# Edits to a minibinder against ResA

The target was the bacterial thiol-disulfide oxidoreductase ResA.

Target sequence: MSHTYLFRFWTLVVTAMFAFCAGAALKEGKTIPSFQTPLLDGKTASVAVEKGRLTMRLKDRKGNTTLQPKVLVLDFWATWCGPCHVASKWLTQLYQRYRGKGLVVLGISIDEDGRASVAPFVREHRTPYLVGLDPKATVANRFLIEGLPTIYVVNSKGVIVATFEGLPDDPKALEKAIQQAGLR

Starting binder sequence: MESVWDIFEELWRVAVRYMRGEISEEEYLEEVRRLRERMSRLASRRERLMWIAFLAYVKYRIKRYLAER

Predicted starting complex, target first:
């Protein structure tokens, strides 16, 4: 048995996790598909375009809260994804700047063990925005996610204004897209 | 307080400057060496493994950028 078994296994896992395929994600101008995701806080988020308006419903056993963001940022990420941590830092800063102006951020984790890995991360980073769990990658597959991070900036009509496959060059690129999508 | 993730962000910022021609390859490699030294002092074993993977990601992004010029 080779003493390099753990190195080879870990290397293959890490390399596969960072494989990127340019142009595979949903393109600008497309309307997002509807989807549901359980949230870290125990609610379920249902996102769809209703009567031409992007609508997010947050539901638990007691009721339903409806949000209609001016801009929705979808961040597909994982706790083991190094560049995702940088993007999360930037999204936290942007969310705090625009939270009262109609920005909603939903970070969707593809961590296979779900809450077990994601909850400690959110606590450590003090993530202030919504965090969804997608341990089977069902939502990620619907959005054609082939690499991490992938960030969609979505306007109030549910139309993708910008897609970032991998880290944006800097947080100003994300902010410009958010402003173009409807927050000035 | 400096965190491991601040070092990740710095590497990306330096890489972007290099890709834009704002610093030379020699300057870029020296910054990477300096960041790696800081990482070795701060990072847990898991964080060091994530750092290695992030370096590979950054190298890939640089290669792709230069091929598309």
């Amino acid at each position: 048995m080779s003493h390099t078994y753990l190195f080879r296994f870990w290397t293959l896992v890490v390399t596969a996790m960072f494989a990127f395929c340019a142009g595979a994600a949903l393109k600008e101008g497309k309307t997002i598909p509807s989807f549901q995701t359980p949230l870290l806080d125990g609610k379920t988020a249902s996102v769809a375009v209703e009567k031409g308006r992007l609508t997010m419903r947050l539901k638990d056993r007691k009721g339903n809260t409806t949000l209609q963001p001016k801009v929705l940022v979808l961040d597909f990420w994982a706790t083991w994804c190094g560049p995702c941590h940088v993007a999360s830092k930037w999204l936290t800063q942007l969310y705090q700047r625009y939270r009262g102006k109609g920005l909603v951020v939903l970070g969707i984790s593809i961590d296979e063990d779900g809450r077990a890995s994601v909850a400690p991360f959110v606590r450590e980073h003090r993530t202030p925005y919504l965090v969804g769990l997608d341990p089977k990658a069902t939502v990620a597959n619907r959005f054609l996610i082939e690499g991490l991070p992938t960030i969609y900036v979505v306007n109030s009509k549910g139309v993708i204004v910008a897609t970032f496959e991998g880290l944006p060059d800097d947080p100003k690129a994300l902010e410009k897209a958010i402003q173009q999508a409807g927050l000035r | 307080m400096e965190s491991v993730w601040d070092i990740f962000e710095e590497l990306w910022r330096v890489a972007v400057r290099y890709m834009r021609g704002e610093i030379s390859e020699e300057e870029y490699l020296e910054e990477v060496r300096r960041l790696r030294e800081r990482m070795s002092r701060l990072a847990s074993r898991r964080e060091r493994l994530m750092w290695i993977a992030f370096l590979a990601y950054v190298k890939y992004r640089i290669k792709r950028y230069l091929a598309e010029r």

All structures and binding effects here were computed rather than measured, and could be mistaken.

## Mutant 1

The binder edits Asp6→Leu and Arg13→Lys in helix 1, with Tyr60→Phe in helix 3, were predicted to worsen binding. Neither this mutant nor the starting design could be placed reliably on the target, so contacts offered no explanation. The starting design remained the baseline.

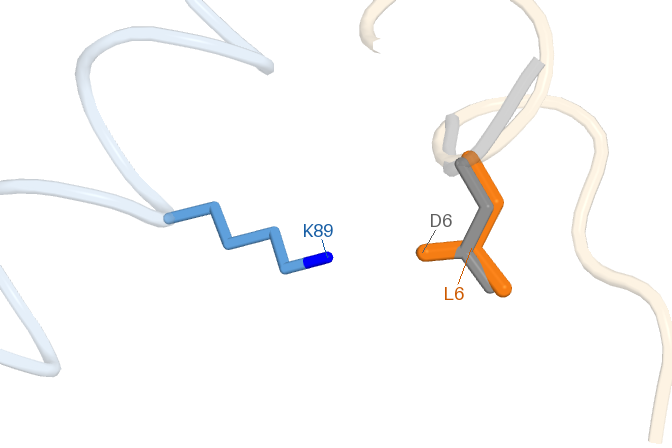
Asp6→Leu near target Lys89, with the old side chain gray, the new one orange and target residues blue. Throughout, dashed lines are the polar contacts of just the one model drawn; the description keeps to bonds found in a majority of the models.

## Mutant 2

Phe8→Leu in helix 1, together with Tyr57→Trp and Tyr60→Phe in helix 3, was disfavored by the calculation. Three aromatic side chains changed size or polarity, but the binding geometry stayed uncertain and none could be singled out.

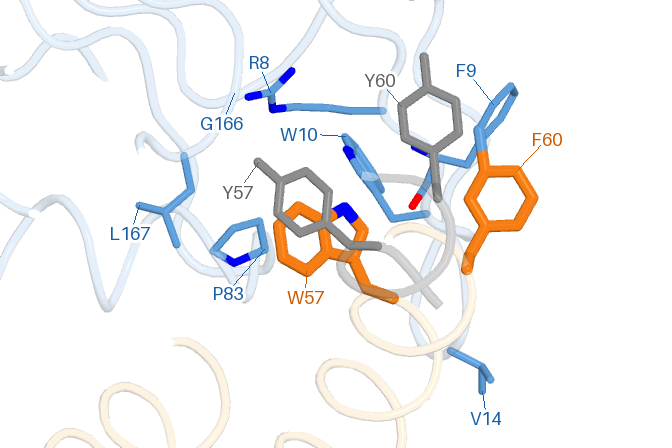
Tyr57→Trp and Tyr60→Phe, with target residues including Phe9, Trp10, Pro83 and Leu167.

## Mutant 3

With Glu9→Ile, Phe54→Val and Tyr57→Phe, the binder was predicted to bind worse. It gave up a charge, a ring and a hydroxyl group, again without a dependable placement to show which mattered.

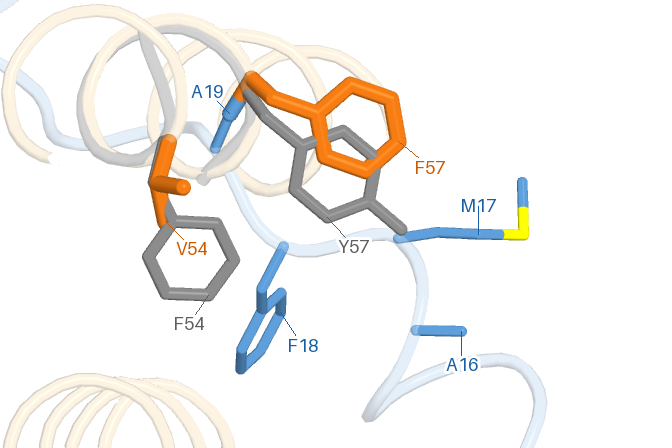
Tyr57→Phe and Phe54→Val near target Ala16, Met17, Phe18 and Ala19, with the old binder overlaid on the new pose.

## Mutant 4

Ala56→Val, in helix 3, was favored by the calculation and became the baseline. The binder now had a credible position on ResA, although Val56 made no lasting contact with it. The larger side chain may have helped indirectly, through the binder's own packing.

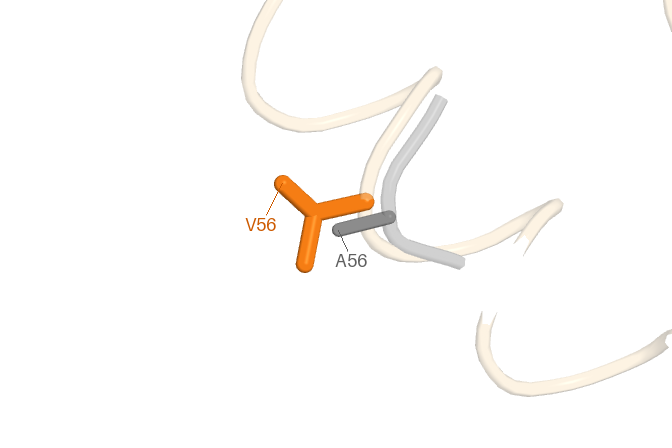
Ala56→Val, with no target residue near enough to be shown.

## Mutant 5

Arg20→Glu, in helix 1, was predicted to bind worse and was dropped. Arg20 had formed a salt bridge with Asp169 in a target loop, and after the edit the binder's placement became uncertain. Reversing the charge probably turned attraction to this acidic loop into repulsion.

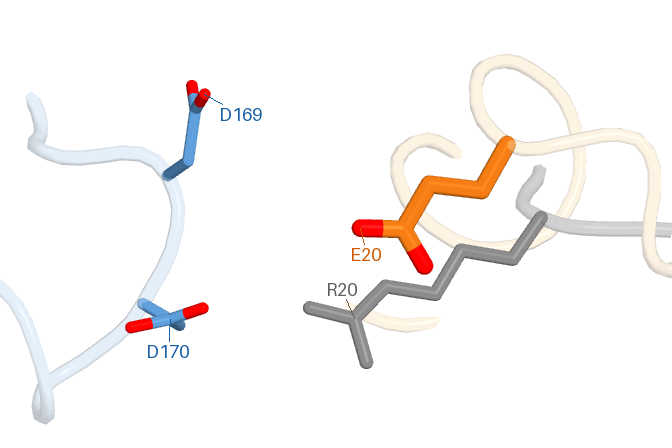
Arg20→Glu beside target Asp169 and Asp170.

## Mutant 6

The helix 3 edits Lys59→Glu and Tyr65→Arg were predicted to bind far better, and both entered the baseline. Tyr65 had made no persistent target contact, whereas Arg65 formed a salt bridge with target Asp169. Position 59 had no stable contact in either form. A further positive charge at the acidic loop was the likelier explanation, though the edits were not tested separately.

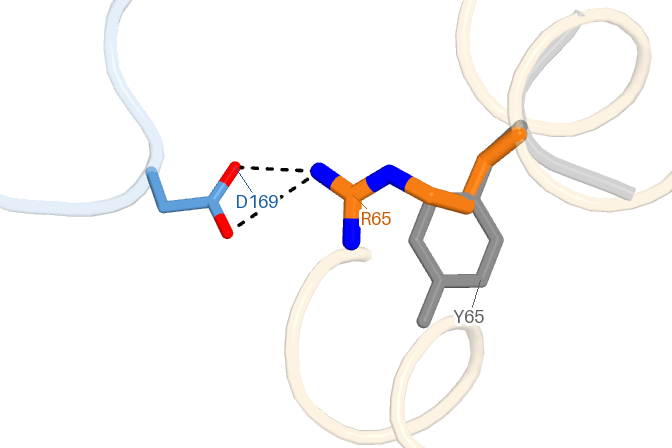
Tyr65→Arg near target Asp169, with the old binder overlaid on the new pose.

## Mutant 7

Ile52→Thr, in helix 3, left predicted binding about the same and was not kept. The binder shifted on the target, but neither side chain held a contact with it, which may explain why a smaller, more polar residue was tolerated.

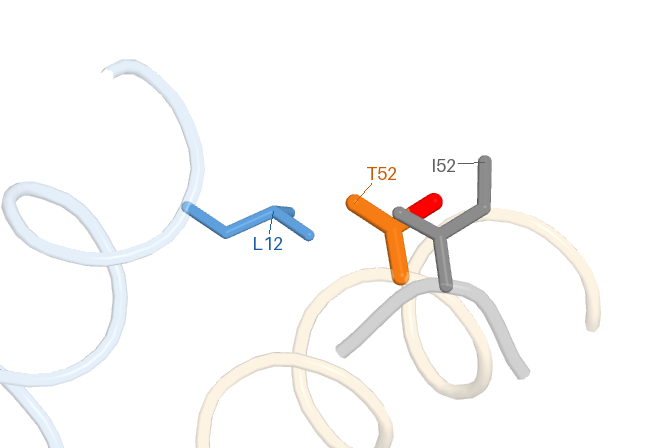
Ile52→Thr near target Leu12.

## Mutant 8

The calculation strongly disfavored the combination of Phe8→Ala, Met50→Ile and Phe54→His. In the baseline, Phe8 had rested against target Gly82, Met50 against Trp80 and His85, and Phe54 against Gly82 and Pro83. The mutant had no reliable placement. Glycine leaves room for a ring to lie close to the backbone, and alanine at position 8 probably could not fill that space, but all three edits touched the same patch.

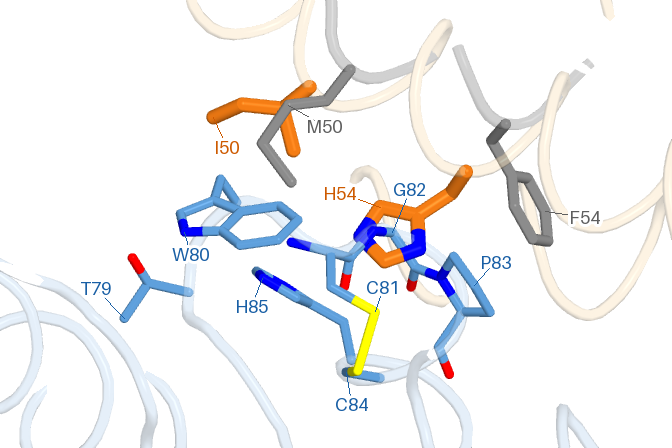
Met50→Ile and Phe54→His near target Trp80, Gly82, Pro83 and His85, with the mutant overlaid on the earlier pose.

## Mutant 9

Met50→Ile with Ile52→Ala made little difference to predicted binding, and the baseline stood. Ile50 retained methionine's contacts with target Trp80 and His85 and added Phe9, while Ala52 newly met target Trp10. Binder Trp5 gained contacts with target Ser88 and Lys89, and binder Phe8 with His85, but binder Tyr57 lost its contact with Leu167. Gains and losses may have cancelled. Isoleucine at position 50 thus seemed an unlikely sole cause of mutant 8's decline.

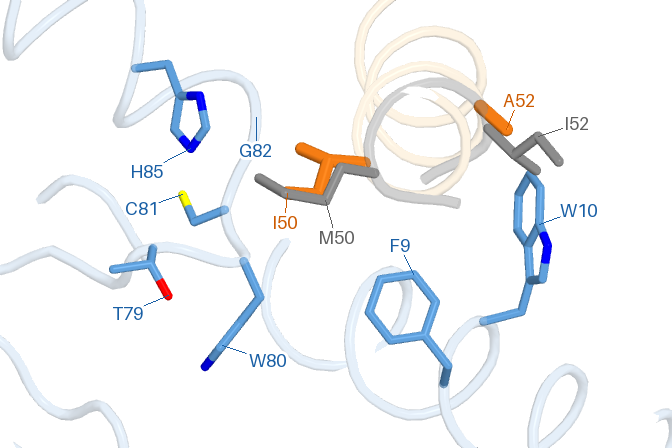
Met50→Ile and Ile52→Ala, with target residues including Phe9, Trp10, Trp80 and His85.

## Mutant 10

Arg13→Phe, in helix 1, was predicted to bind better and was carried forward. The arginine had found no regular partner, even with acidic residues nearby. Phenylalanine lay against target Trp90, Asp170 and Pro171, although binder Trp5 lost its contact with target His125. Tryptophan and proline offer broad nonpolar faces, and covering them with a ring plausibly outweighed that loss.

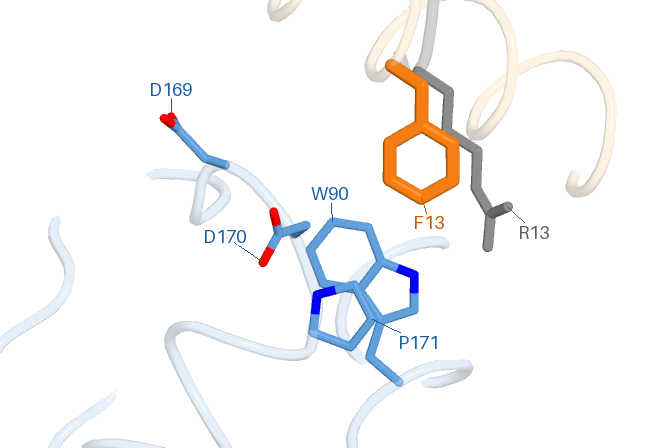
Arg13→Phe among target Trp90, Asp169, Asp170 and Pro171.

## Mutant 11

Three edits in helix 1, Asp6→Glu, Glu9→Trp and Phe13→Tyr, gave much worse predicted binding and were discarded. Asp6 and Glu9 had both formed salt bridges with target Lys89. Glu9 had also nestled against Val86 and Lys89 and hydrogen-bonded to Trp90, while Phe13 had covered the Trp90–Pro171 patch. The mutant could no longer be positioned with confidence. Replacing Glu9 with a bulky, neutral ring was the most drastic edit, but the longer acid or the added hydroxyl could have contributed.

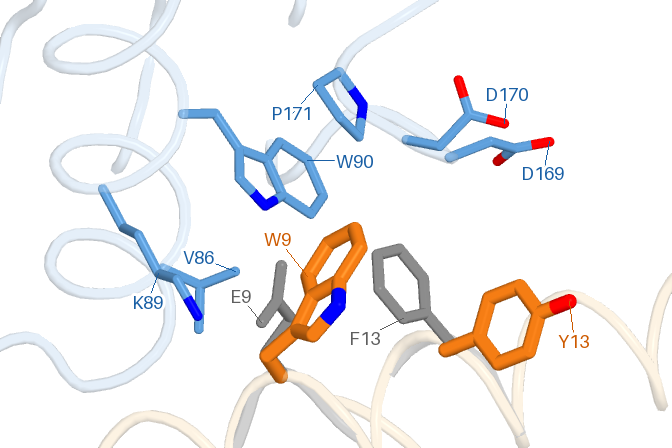
Glu9→Trp and Phe13→Tyr near target Val86, Lys89, Trp90 and Pro171, with the mutant overlaid on the earlier pose.

## Mutant 12

The mutant carrying Phe8→Val, Glu9→Ala and Met50→Phe was predicted to bind far worse. It lacked the ring that had covered target Gly82 and the carboxylate that had engaged Lys89 and Trp90. It also put a rigid ring where flexible methionine had met Trp80 and His85. No trustworthy complex emerged, and any of these edits could have been responsible.

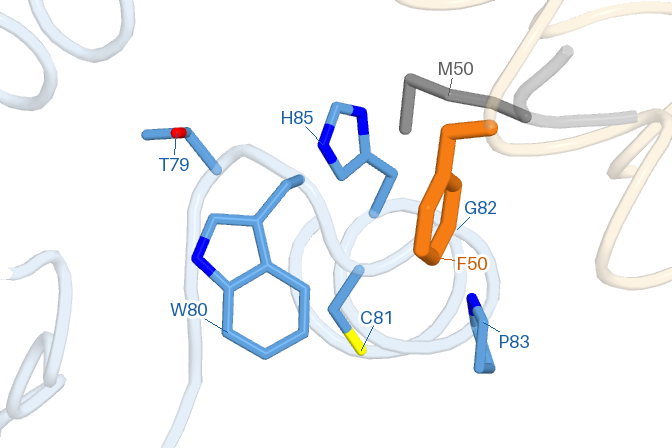
Met50→Phe near target Trp80, Gly82 and His85, with the mutant overlaid on the earlier pose.

## Mutant 13

Glu9→Pro with Arg20→Asn was heavily disfavored by the calculation. Pro9 kept only the contact with target Val86, losing those with Lys89 and Trp90. Asn20 merely grazed target Asp169, where arginine had formed salt bridges with both Asp169 and Asp170. The binder shifted, bringing its Trp5 against target His125, its Phe54 against Gly82 and its Glu47 near the like-charged Glu124. Losing charge pairing at two sites probably dominated, and proline may also have distorted helix 1.

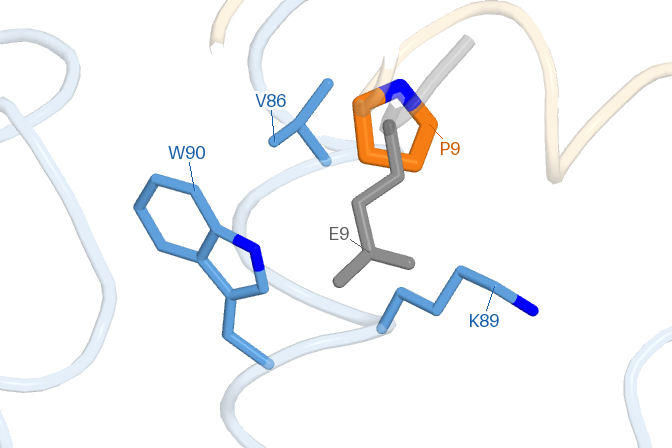
Glu9→Pro beside target Val86, Lys89 and Trp90.

## Mutant 14

Met50→Ile, Ile52→Ala and Ala53→Gly were together predicted to improve binding, giving a new baseline. Ile50 touched target Trp80 but lacked methionine's contact with His85. Positions 52 and 53, previously without firm contacts, now brushed target Trp10. Binder Trp5 regained His125 and binder Glu9 settled against Trp90, although binder Glu47 came close to target Glu124.

Smaller side chains may have let the binder seat differently. The first two edits had been neutral in mutant 9, but that baseline lacked Phe13, so Gly53 could not take sole credit.

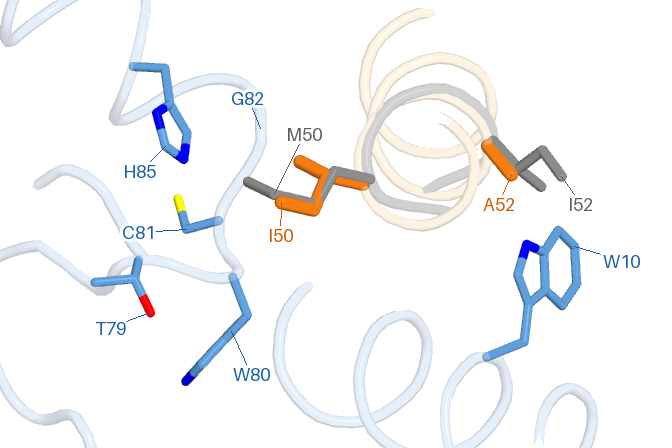
Met50→Ile and Ile52→Ala near target Trp10, Trp80 and His85, with the old binder overlaid on the new pose.

## Mutant 15

The calculation favored Met1→Gly, Leu49→Lys and Phe54→His, and all three were kept. Position 1, at the binder's terminus, made no consistent contact before or after. Lys49 gave up leucine's faint contacts with target Leu6 and Trp10. His54 preserved the packing against target Gly82 and Pro83 but lost that with Val86 and Leu167, and binder Trp5 lost a hydrogen bond to target His125.

These losses did not explain the improvement. With both Ile50 and His54 now tolerated, however, Phe8→Ala became the leading suspect in mutant 8.

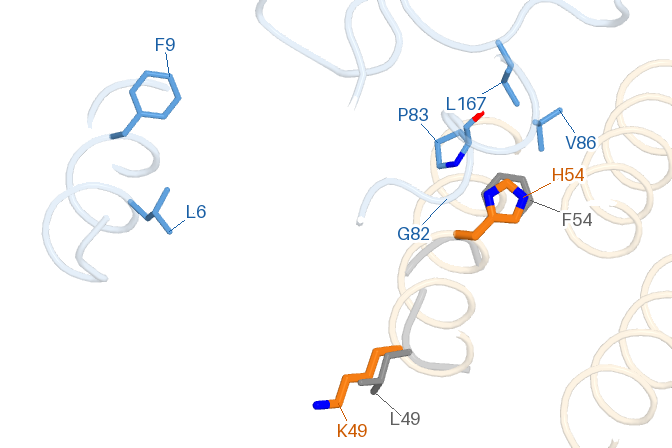
Phe54→His and Leu49→Lys, with target Leu6, Phe9, Gly82, Pro83, Val86 and Leu167.

## The resulting design

Mutant 15 was the best design overall. It had a confidently modelled interface and was predicted to bind far better than the start.

Final binder sequence: GESVWDIFEELWFVAVRYMRGEISEEEYLEEVRRLRERMSRLASRRERKIWAGHLVYVEYRIKRRLAER

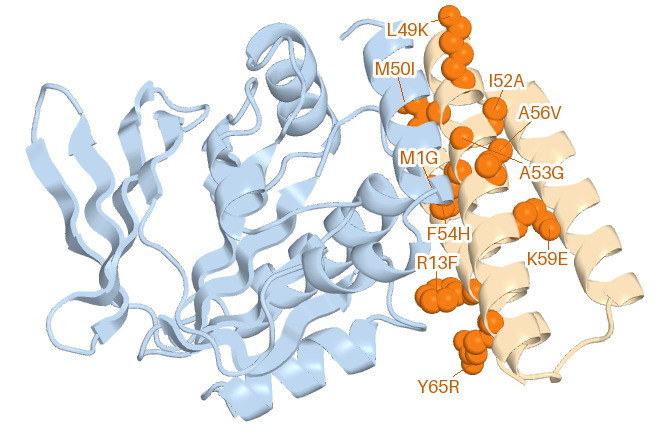
The final complex, with the target pale blue, the binder pale orange and side chains that differ from the start as orange spheres.

## What ResA wants from a binder

The predictions favored complementary charges at two sites. Binder Arg20 and Arg65 paired with the target's acidic Asp169–Asp170 loop, while binder Asp6 and Glu9 paired with Lys89, and Glu9 also hydrogen-bonded to Trp90.

They also favored rings along helix 1. Phe13 had the most direct support, covering target Trp90 and Pro171. Phe8 lay over Gly82 and His85. Trp5 spanned His85, Ser88, Lys89 and His125, and Trp12 met Trp90, Leu167 and Pro168 while hydrogen-bonding to the loop backbone; neither tryptophan was ever edited.

In helix 3, the calculation accepted methionine or isoleucine at position 50, against target Trp80, and phenylalanine or histidine at 54, against Gly82 and Pro83. Binder Tyr57 and Arg61 hydrogen-bonded to the backbone of Leu167, and Arg46 to Thr79. Valine at 56 was favored without a steady target contact.

The predictions argued most clearly against an acid at position 20. They also disfavored every mutant that replaced Glu9 or shrank Phe8, although those edits always came with others.